A three-helix minibinder against the SsrA-binding protein of Parvibaculum lavamentivorans

This site poses a mixed chemical problem. It is crowded with lysines and arginines, which call for negative charge, but greasy and aromatic side chains sit among them and call for hydrophobic cover. A binder has to supply both, each in the right place. The target, SsrA-binding protein (SmpB), works with tmRNA to rescue stalled bacterial ribosomes. All structures here are computed, and so is the direction of each binding change; no measurement has confirmed them.

Target sequence: MSSKSGGAKKKAGDGRKIIADNRKARFNYSIGETFEAGIELKGSEVKSLRTGQGSLNEAYAQVTRTGEVMLVNAYIPIYLQANQFNHETRRPRKLLLHKREIEKLAAAVQRQGMTVVPLRMYFTDKGRVKVEIGLAQGKKLADKRETLKERSWERDKARLMREKG
Starting binder sequence: MSEEERIERIKRLLRELLRELLEEYGIEVDDLESIEEDISSKYEEEGLEEAIDFIYFVVKEEQ

Here is the predicted structure of the unmutated complex.
Amino acid sequence: MSSKSGGAKKKAGDGRKIIADNRKARFNYSIGETFEAGIELKGSEVKSLRTGQGSLNEAYAQVTRTGEVMLVNAYIPIYLQANQFNHETRRPRKLLLHKREIEKLAAAVQRQGMTVVPLRMYFTDKGRVKVEIGLAQGKKLADKRETLKERSWERDKARLMREKG
Amino acid sequence: MSEEERIERIKRLLRELLRELLEEYGIEVDDLESIEEDISSKYEEEGLEEAIDFIYFVVKEEQ
Repeated sequence: MSSKSGGAKKKAGDGRKIIADNRKARFNYSIGETFEAGIELKGSEVKSLRTGQGSLNEAYAQVTRTGEVMLVNAYIPIYLQANQFNHETRRPRKLLLHKREIEKLAAAVQRQGMTVVPLRMYFTDKGRVKVEIGLAQGKKLADKRETLKERSWERDKARLMREKG
Repeated sequence: MSEEERIERIKRLLRELLRELLEEYGIEVDDLESIEEDISSKYEEEGLEEAIDFIYFVVKEEQ
């Protein structure tokens, strides 16, 4: 065990301590407007995130018919010390946003091609957990490749294609 | 070589590619294991080309 890098992330420029970073979403989607949301967590979930990592890679946010925003399928590891009072790792969790923000998200989701994706989860400098969410549209394959034009990319791809067997 | 062994060899090569590129561009990351897990799952779900595309995306984003 050489380091604790998995438990503590490089802080963002505003003092955030990143505990999950959804790079796949930024790769797969064109991200428009972003919002900072609070998140309703159980005590075991907060304790888990202080010593470990969560994951947003399979998560998305839904605006419910009752006007709530739910973070679905985000992973928070169990906290072993909590035993029978533990959380379900991928339970839906309520995101806390201003009413105007919820209305803006709801309107954007009703448009074809838009989804709400979580981008980062972090502790603020005050110790609260926040989730950055963004309005997303899918990227086309050509758009992805246009940002990746490197001569070494082609060489590395050819090398690895030979090794796939 | 079994298919499982071939898959694990390719994952190792993808991790090596990431590390080579980070070193070449002088990039340090705090979450290397997380990035490597993302690369492995990209390979399993989307194939080799998509995994390589993702590696280069990560490197460019960190620059």

In the starting model, helix 1 of the binder runs along the target's Leu160 and Lys164. Helix 2 faces the target's Lys24 and Asn57. Helix 3 carries most of the interface: Ile52, Phe54 and Phe57 give hydrophobic cover, while Asp53, Glu61 and Glu62 pair with target arginines. This is the first working design.

Variant 1. The substitutions are leucine 13 to isoleucine on helix 1, with aspartate 53 to glutamate and tyrosine 56 to phenylalanine on helix 3. The predicted effect is close to nil, and the working design stays as it is. Ile13 keeps its predecessor's contacts with the target's Leu160 and Glu163. Glu53 keeps the salt bridge to Arg145 but loses Trp153, and Phe56 still covers Leu148 and Trp153 without the hydrogen bonds to Ser152 and Asp156. The swaps probably matter little because each largely preserves charge or hydrophobic character.

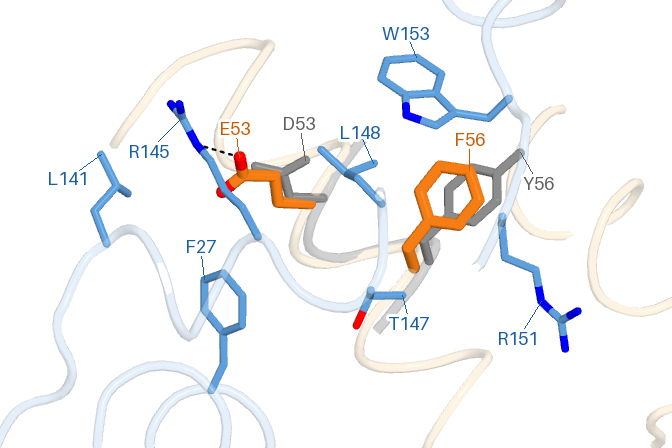
Close-up of tyrosine 56 to phenylalanine and aspartate 53 to glutamate, with old side chains gray, new ones orange, and target residues including Phe27, Arg145 and Trp153 blue. Throughout, dashed lines are the polar contacts of just the one model drawn; a bond that most other predictions lack is treated as absent in the text.

Variant 2. Three substitutions fall on helix 3: isoleucine 52 to glutamine, lysine 60 to serine, and glutamate 61 to aspartate. Together they are computed to be unfavorable, so none is kept. Ile52 lies against the target's Trp153, Lys157 and Leu160; Gln52 only grazes Met161. Ser60 loses the salt bridge to Glu150, while Asp61 retains the one to Arg26. A polar amide is probably a poor replacement for Ile52's hydrophobic cover, though the group hides each share.

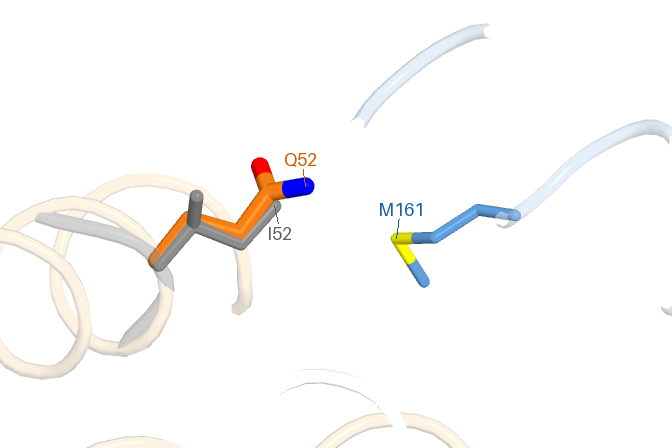
Close-up of isoleucine 52 to glutamine, the old binder laid onto the new pose, with the target's Met161.

Variant 3. On helix 2, aspartate 38 becomes serine. This single substitution brings a predicted gain, and it enters the working design. Ser38 does what Asp38 did, resting against the target's Lys24 and hydrogen bonding to Asn57. Elsewhere, Glu20 picks up a salt bridge to Arg151, and Leu21 and Tyr25 gain contacts. The contacts at position 38 itself do not explain the improvement.

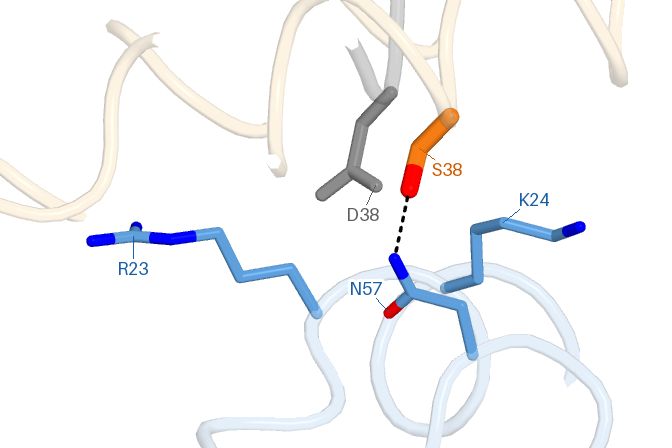
Close-up of aspartate 38 to serine, with the target's Arg23, Lys24 and Asn57.

Variant 4. Glutamate 46 to glutamine on helix 2 is combined with isoleucine 52 to valine and aspartate 53 to methionine on helix 3. The predicted effect is negative, and the working design is unchanged. Met53 gives up Asp53's salt bridge to the target's Arg145 and hydrogen bond to Trp153, but spreads over Phe27, Leu141, Lys144, Arg145, Leu148 and Trp153. Val52 loses Leu160, and residue 46 lacks a steady contact either way. Helix 1 also lets go of Arg151. The contacts do not show which substitution is responsible.

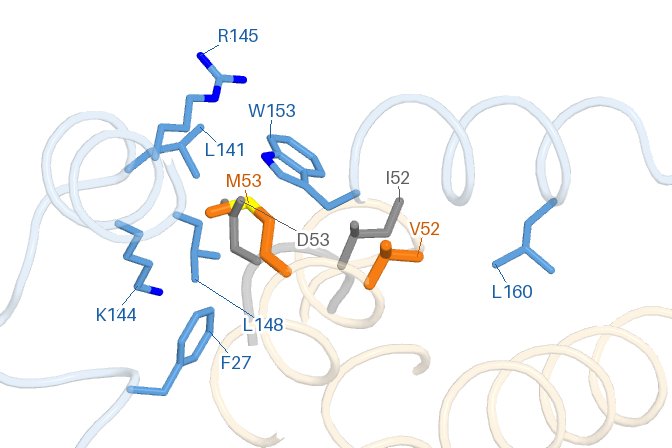
Close-up of aspartate 53 to methionine and isoleucine 52 to valine, with target residues including Phe27, Leu141, Trp153 and Leu160.

Variant 5. Serine 34 to aspartate and lysine 42 to isoleucine, both on helix 2, join aspartate 53 to methionine on helix 3. A predicted gain follows, and all three are carried forward. Asp34 reaches the target's Asn57 through its backbone. Ile42 keeps Lys42's cover of Lys24 and Phe27 but not its hydrogen bond to Asn28, and Met53 again trades polar contacts for a broad hydrophobic one. Removing Lys42's positive charge from beside the target's Lys144 plausibly helps, but the three effects are not separated.

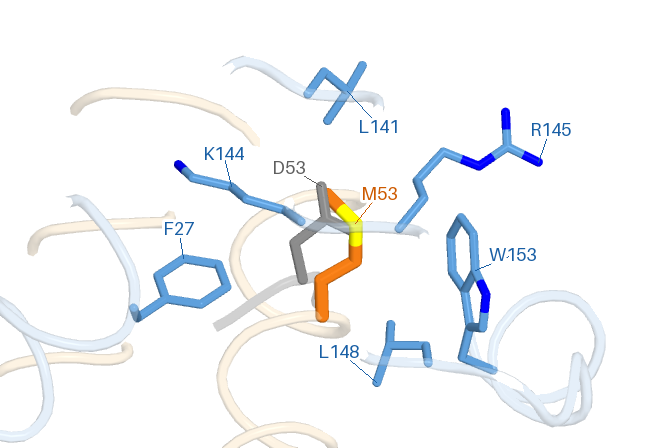
Close-up of aspartate 53 to methionine, with the target's Phe27, Leu141, Lys144, Arg145, Leu148 and Trp153.

Variant 6. Here glutamate 37 becomes aspartate on helix 2, while glutamate 50 becomes arginine and tyrosine 56 becomes leucine on helix 3. The computation sees no real difference, and the working design stands. Arg50 loses the salt bridge to the target's Lys144, stays against Phe27 and gains a hydrogen bond to Asn28. Leu56 drops Tyr56's contacts with Leu148 and Trp153, and Asp37 merely brushes Asn57. The new hydrogen bond may offset some of the losses.

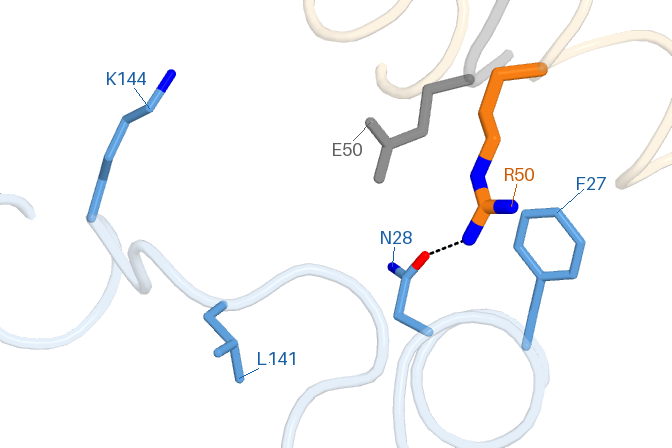
Close-up of glutamate 50 to arginine, with the target's Phe27, Asn28, Leu141 and Lys144.

Variant 7. The substitutions are aspartate 34 to methionine on helix 2, and leucine 48 to arginine and glutamate 61 to histidine on helix 3. The predicted loss is large, and the group is dropped. Met34 lacks the backbone hydrogen bond to the target's Asn57. Arg48 comes only loosely near Met161 and Arg162, and His61 keeps neither of Glu61's salt bridges, to Arg23 and Arg26. Loss of negative charge beside those two arginines is a likely contributor, though not an isolated one.

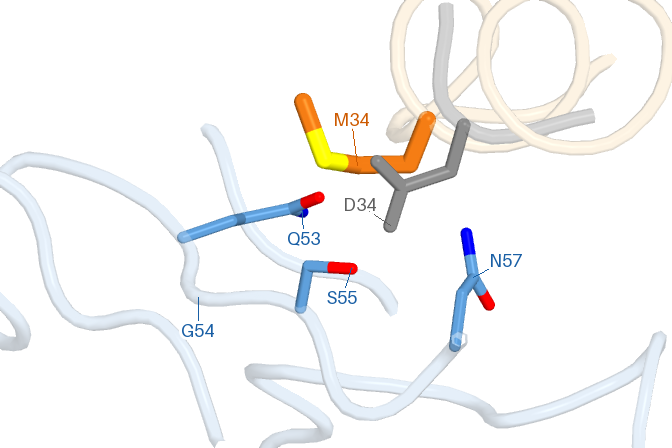
Close-up of aspartate 34 to methionine, with the target's Gln53, Gly54, Ser55 and Asn57.

Variant 8. Glutamate 61, on helix 3, is changed alone, to isoleucine. The substitution is computed to be unfavorable, and Glu61 remains. Ile61 leans against the target's Arg23, but the salt bridges to Arg23 and Arg26 are gone. The likely reason is simple: an uncharged side chain cannot pair with the arginines.

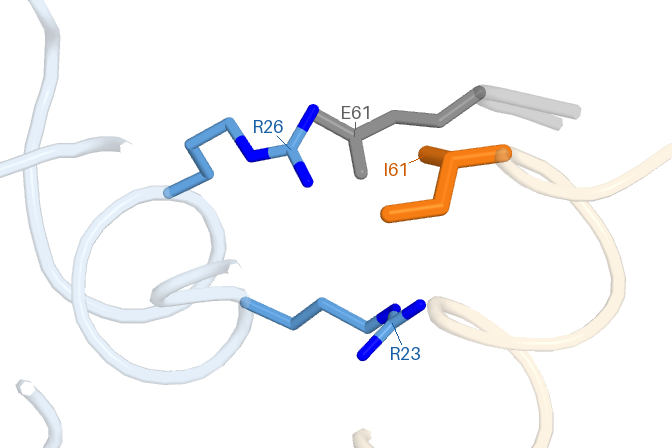
Close-up of glutamate 61 to isoleucine, with the target's Arg23 and Arg26.

Variant 9. Leucine 13 to isoleucine on helix 1 is now tried by itself. Predicted binding hardly moves, and leucine is retained. In the current model neither side chain holds a steady contact with the target. The two are also similar in size and equally hydrophobic, which probably accounts for the result.

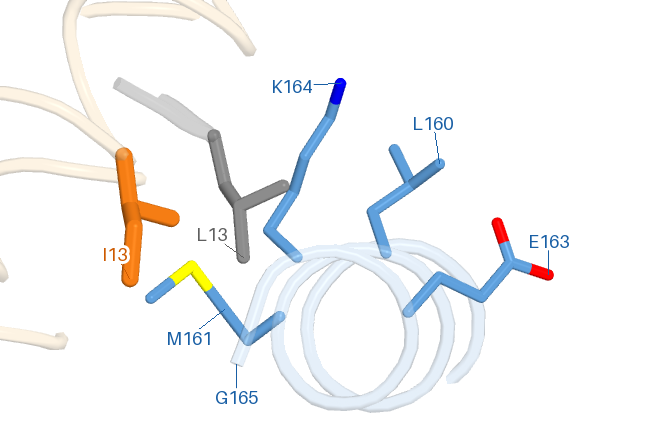
Close-up of leucine 13 to isoleucine, with nearby target residues including Leu160, Glu163 and Lys164.

Variant 10. On helix 3, glutamate 50 is shortened to aspartate. The predicted effect is neutral, so glutamate stays. Asp50 preserves the salt bridge to the target's Lys144 but no longer lies against Phe27 or Lys144. That lost packing appears to matter little.

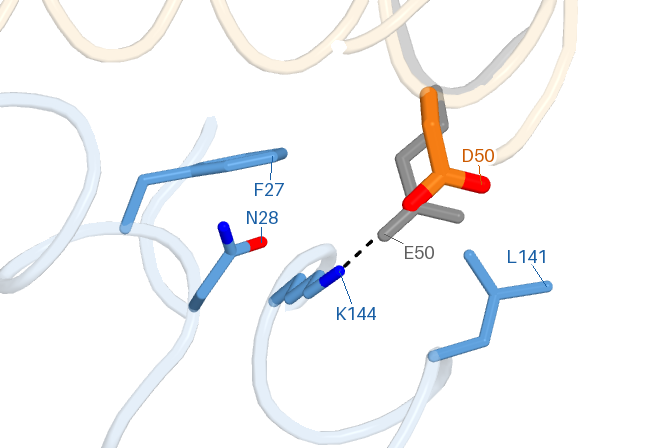
Close-up of glutamate 50 to aspartate, with the target's Phe27, Asn28, Leu141 and Lys144.

Variant 11. Glutamate 33 to arginine on helix 2 is paired with phenylalanine 54 to tryptophan and glutamate 61 to glutamine on helix 3. A large predicted loss results, and nothing is kept. Trp54 still covers the target's Arg23, Lys24 and Phe27, and residue 33 has no steady contact before or after. Gln61 offers one hydrogen bond to Arg23 in place of two salt bridges, and Ser38 and Glu45 lose their hold on Lys24. The missing charge at 61 probably contributes, though the group leaves its share unknown.

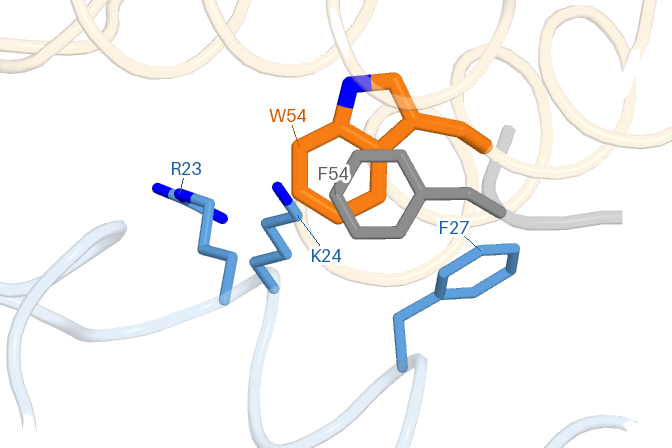
Close-up of phenylalanine 54 to tryptophan, with the target's Arg23, Lys24 and Phe27.

Variant 12. Leucine 32 to phenylalanine on helix 2 comes with glutamate 49 to glycine and glutamate 62 to lysine on helix 3. Predicted binding falls sharply, and the working design is kept. The model does not settle on a trustworthy arrangement, so the new contacts cannot be described. Beforehand, Glu62 forms a salt bridge to the target's Arg23, while Leu32 and Glu49 have no steady contact. Lys62 would set positive charge against positive charge, one plausible cause among three changes.

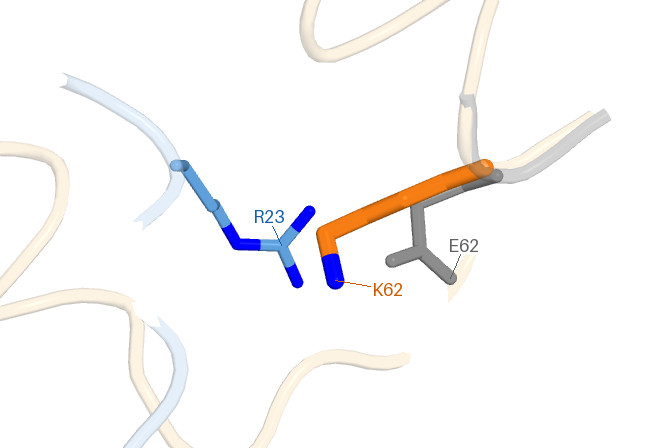
Close-up of glutamate 62 to lysine, the variant laid onto the earlier design's pose, with the target's Arg23.

Variant 13. The loop substitution aspartate 30 to asparagine is combined with glutamate 50 to phenylalanine and methionine 53 to phenylalanine on helix 3. The group is computed to be unfavorable and is set aside. Phe50 exchanges the salt bridge to the target's Lys144 for contact with Leu141. Phe53 holds Phe27, Arg145 and Leu148 but loses Leu141 and Lys144, and residue 30 touches the target only lightly either way. The whole pose shifts, and the contacts do not single out a cause.

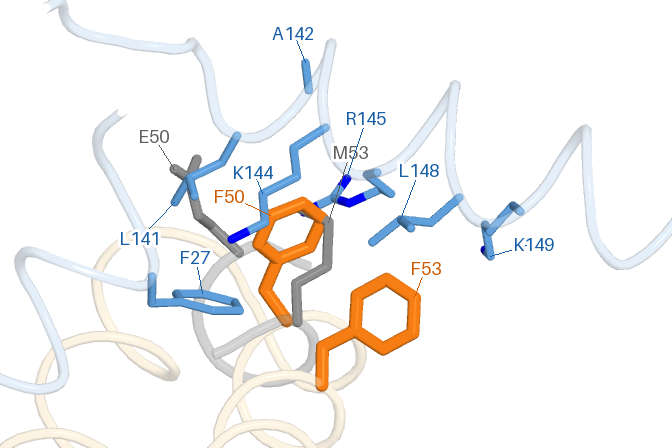
Close-up of methionine 53 to phenylalanine and glutamate 50 to phenylalanine, with target residues including Phe27, Leu141, Lys144 and Leu148.

Variant 14. Glutamate 33 on helix 2 becomes asparagine. No meaningful change is predicted, and glutamate stays. Neither side chain has a steady partner on the target, which probably explains the indifference. The pose shifts a little differently around Asp34, which now also meets Ser55.

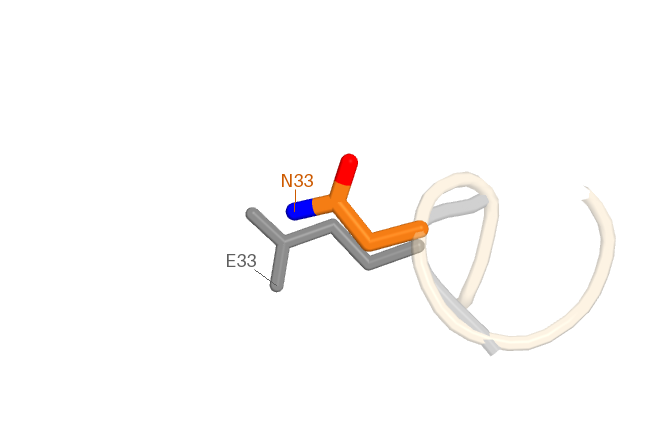
Close-up of glutamate 33 to asparagine, the old binder laid onto the new pose, with no target residue close enough to be drawn.

Variant 15. Isoleucine 52 to valine on helix 3 is tested alone. It is computed to be neither favorable nor unfavorable, and isoleucine remains. Ile52 lightly touches the target's Lys157 in this model, and Val52 lightly touches Met161. Both are compact and hydrophobic, so the position likely keeps its character.

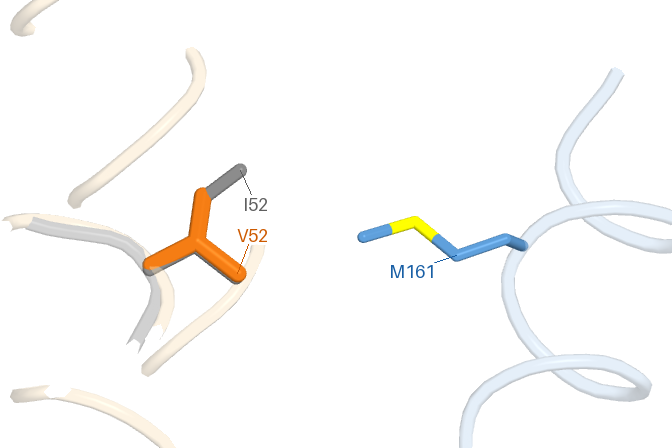
Close-up of isoleucine 52 to valine, the old binder laid onto the new pose, with the target's Met161.

Variant 16. Glutamate 45 to aspartate on helix 2 accompanies phenylalanine 54 to tyrosine and phenylalanine 57 to leucine on helix 3. The predicted effect is strongly negative, and all three are rejected. Asp45 loses the salt bridge to the target's Lys24, perhaps because its side chain is shorter. Tyr54 keeps Arg23 and Phe27 but not Lys24; Leu57 leaves Arg26, stays on Phe27 and adds Leu148. The damage cannot be divided among them.

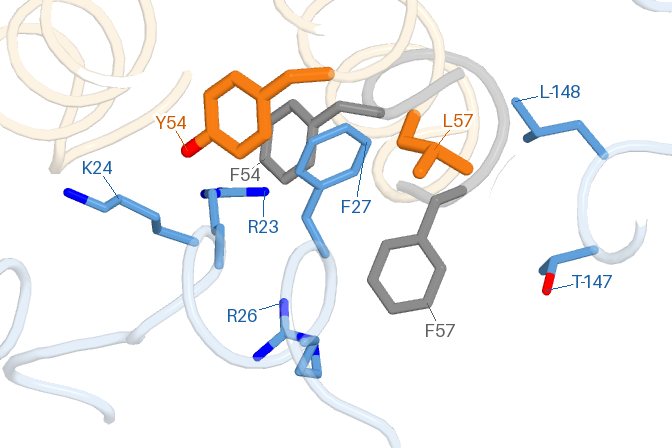
Close-up of phenylalanine 57 to leucine and phenylalanine 54 to tyrosine, with target residues including Arg23, Lys24, Arg26 and Phe27.

Variant 17. Glutamate 46 to glutamine, on helix 2, is made alone. The predicted effect is positive, and Gln46 joins the working design. Glu46 has no steady contact, whereas Gln46 hydrogen bonds to the target's Asn28. Glu50 meanwhile gives up its packing against Phe27 and Lys144. A neutral amide probably suits polar Asn28 well.

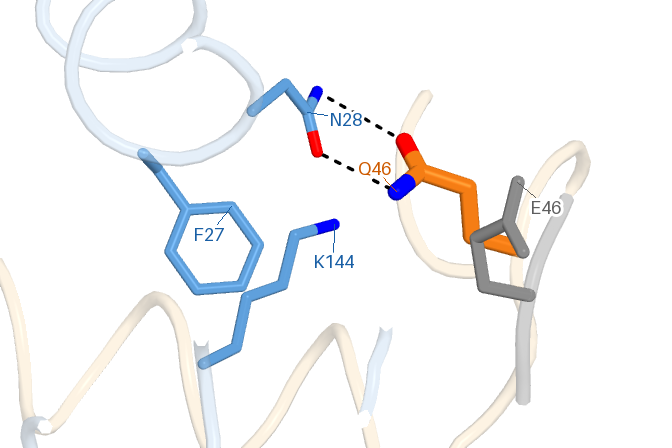
Close-up of glutamate 46 to glutamine, with the target's Phe27, Asn28 and Lys144.

Variant 18. Three helix 3 positions change: isoleucine 52 to aspartate, phenylalanine 57 to methionine, and glutamate 61 to aspartate. A predicted loss follows, and the working design is untouched. Asp52 gains a salt bridge to the target's Lys157 and a hydrogen bond to Trp153, but leaves Leu160 and sits near the like-charged Glu154. Met57 moves from Arg26 to Arg23, and Asp61 pairs only with Arg26. Repulsion from Glu154 may contribute.

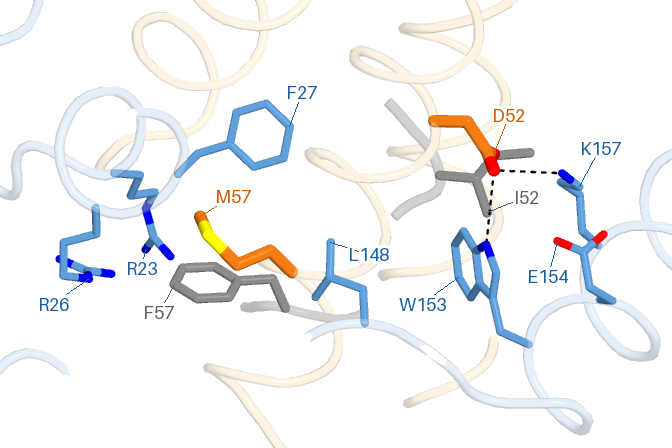
Close-up of phenylalanine 57 to methionine and isoleucine 52 to aspartate, with target residues including Arg23, Arg26, Glu154 and Lys157.

Variant 19. Lysine 60, near the end of helix 3, becomes glutamate. The prediction is level with the working design, so lysine stays. Lys60's side chain hydrogen bonds to the backbone of the target's Thr147; Glu60's does the same with Lys149 and also lies against Leu148. One backbone hydrogen bond seems to stand in for the other.

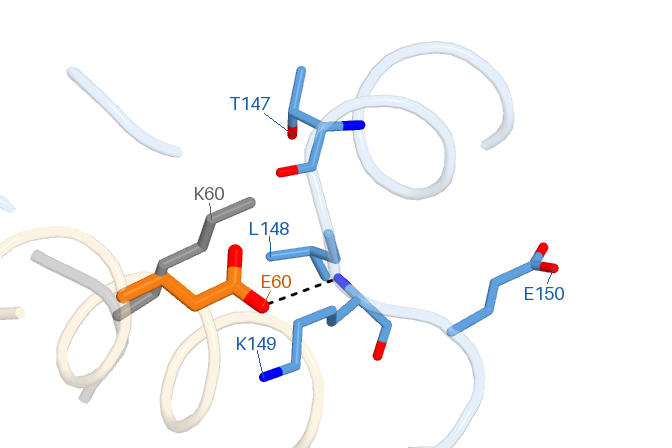
Close-up of lysine 60 to glutamate, with the target's Thr147, Leu148, Lys149 and Glu150.

The best design overall is the one reached in variant 17. It differs from the start by Asp34, Ser38, Ile42, Gln46 and Met53, and its predicted gain over the start is large.

Final binder sequence: MSEEERIERIKRLLRELLRELLEEYGIEVDDLEDIEESISSIYEEQGLEEAIMFIYFVVKEEQ

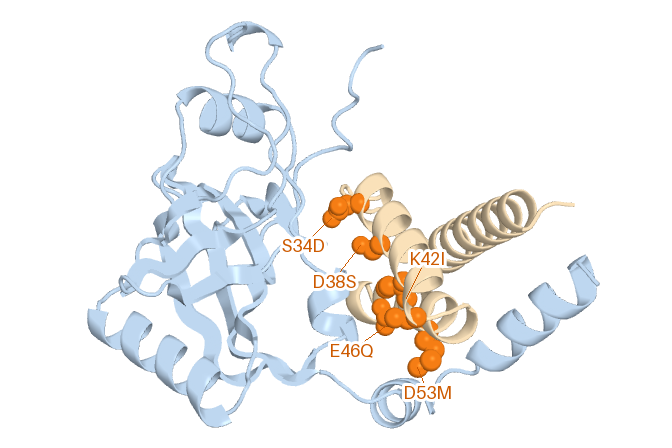
The whole final complex, target pale blue and binder pale orange, with the side chains that differ from the start as orange spheres.

What this target wants from a binder

The predictions favor negative charge opposite the target's Arg23 and Arg26. Glutamate at 61 is the best supported: isoleucine alone is unfavorable there, and every group that alters it loses. Glu62 also pairs with Arg23, but its reversal to lysine was tried only in company. Glu45 suits Lys24, with similar doubt.

Between the charges, the middle of helix 3 needs hydrophobic cover. Position 52 accepts isoleucine or valine, while glutamine and aspartate appear only in losing groups. Phe54 and Phe57 lie over Phe27 and its basic neighbors, and every group that changes them loses. Met53 covers a broad patch in the best design, but it appears in one losing group as well as a gaining one, so its own value is unproven.

On helix 2, the predictions favor small or neutral polar residues at two places: Ser38 by Lys24 and Asn57, and Gln46 by Asn28. Both gains were seen in isolation. Ile42 and Asp34 arrived together with Met53, so their separate worth is unknown.

Single changes are tolerated at 13, 33 and 60, and from glutamate to aspartate at 50. What to avoid is neutralizing Glu61, and, more tentatively, placing positive charge near the target's arginines and lysines or polar groups at 52.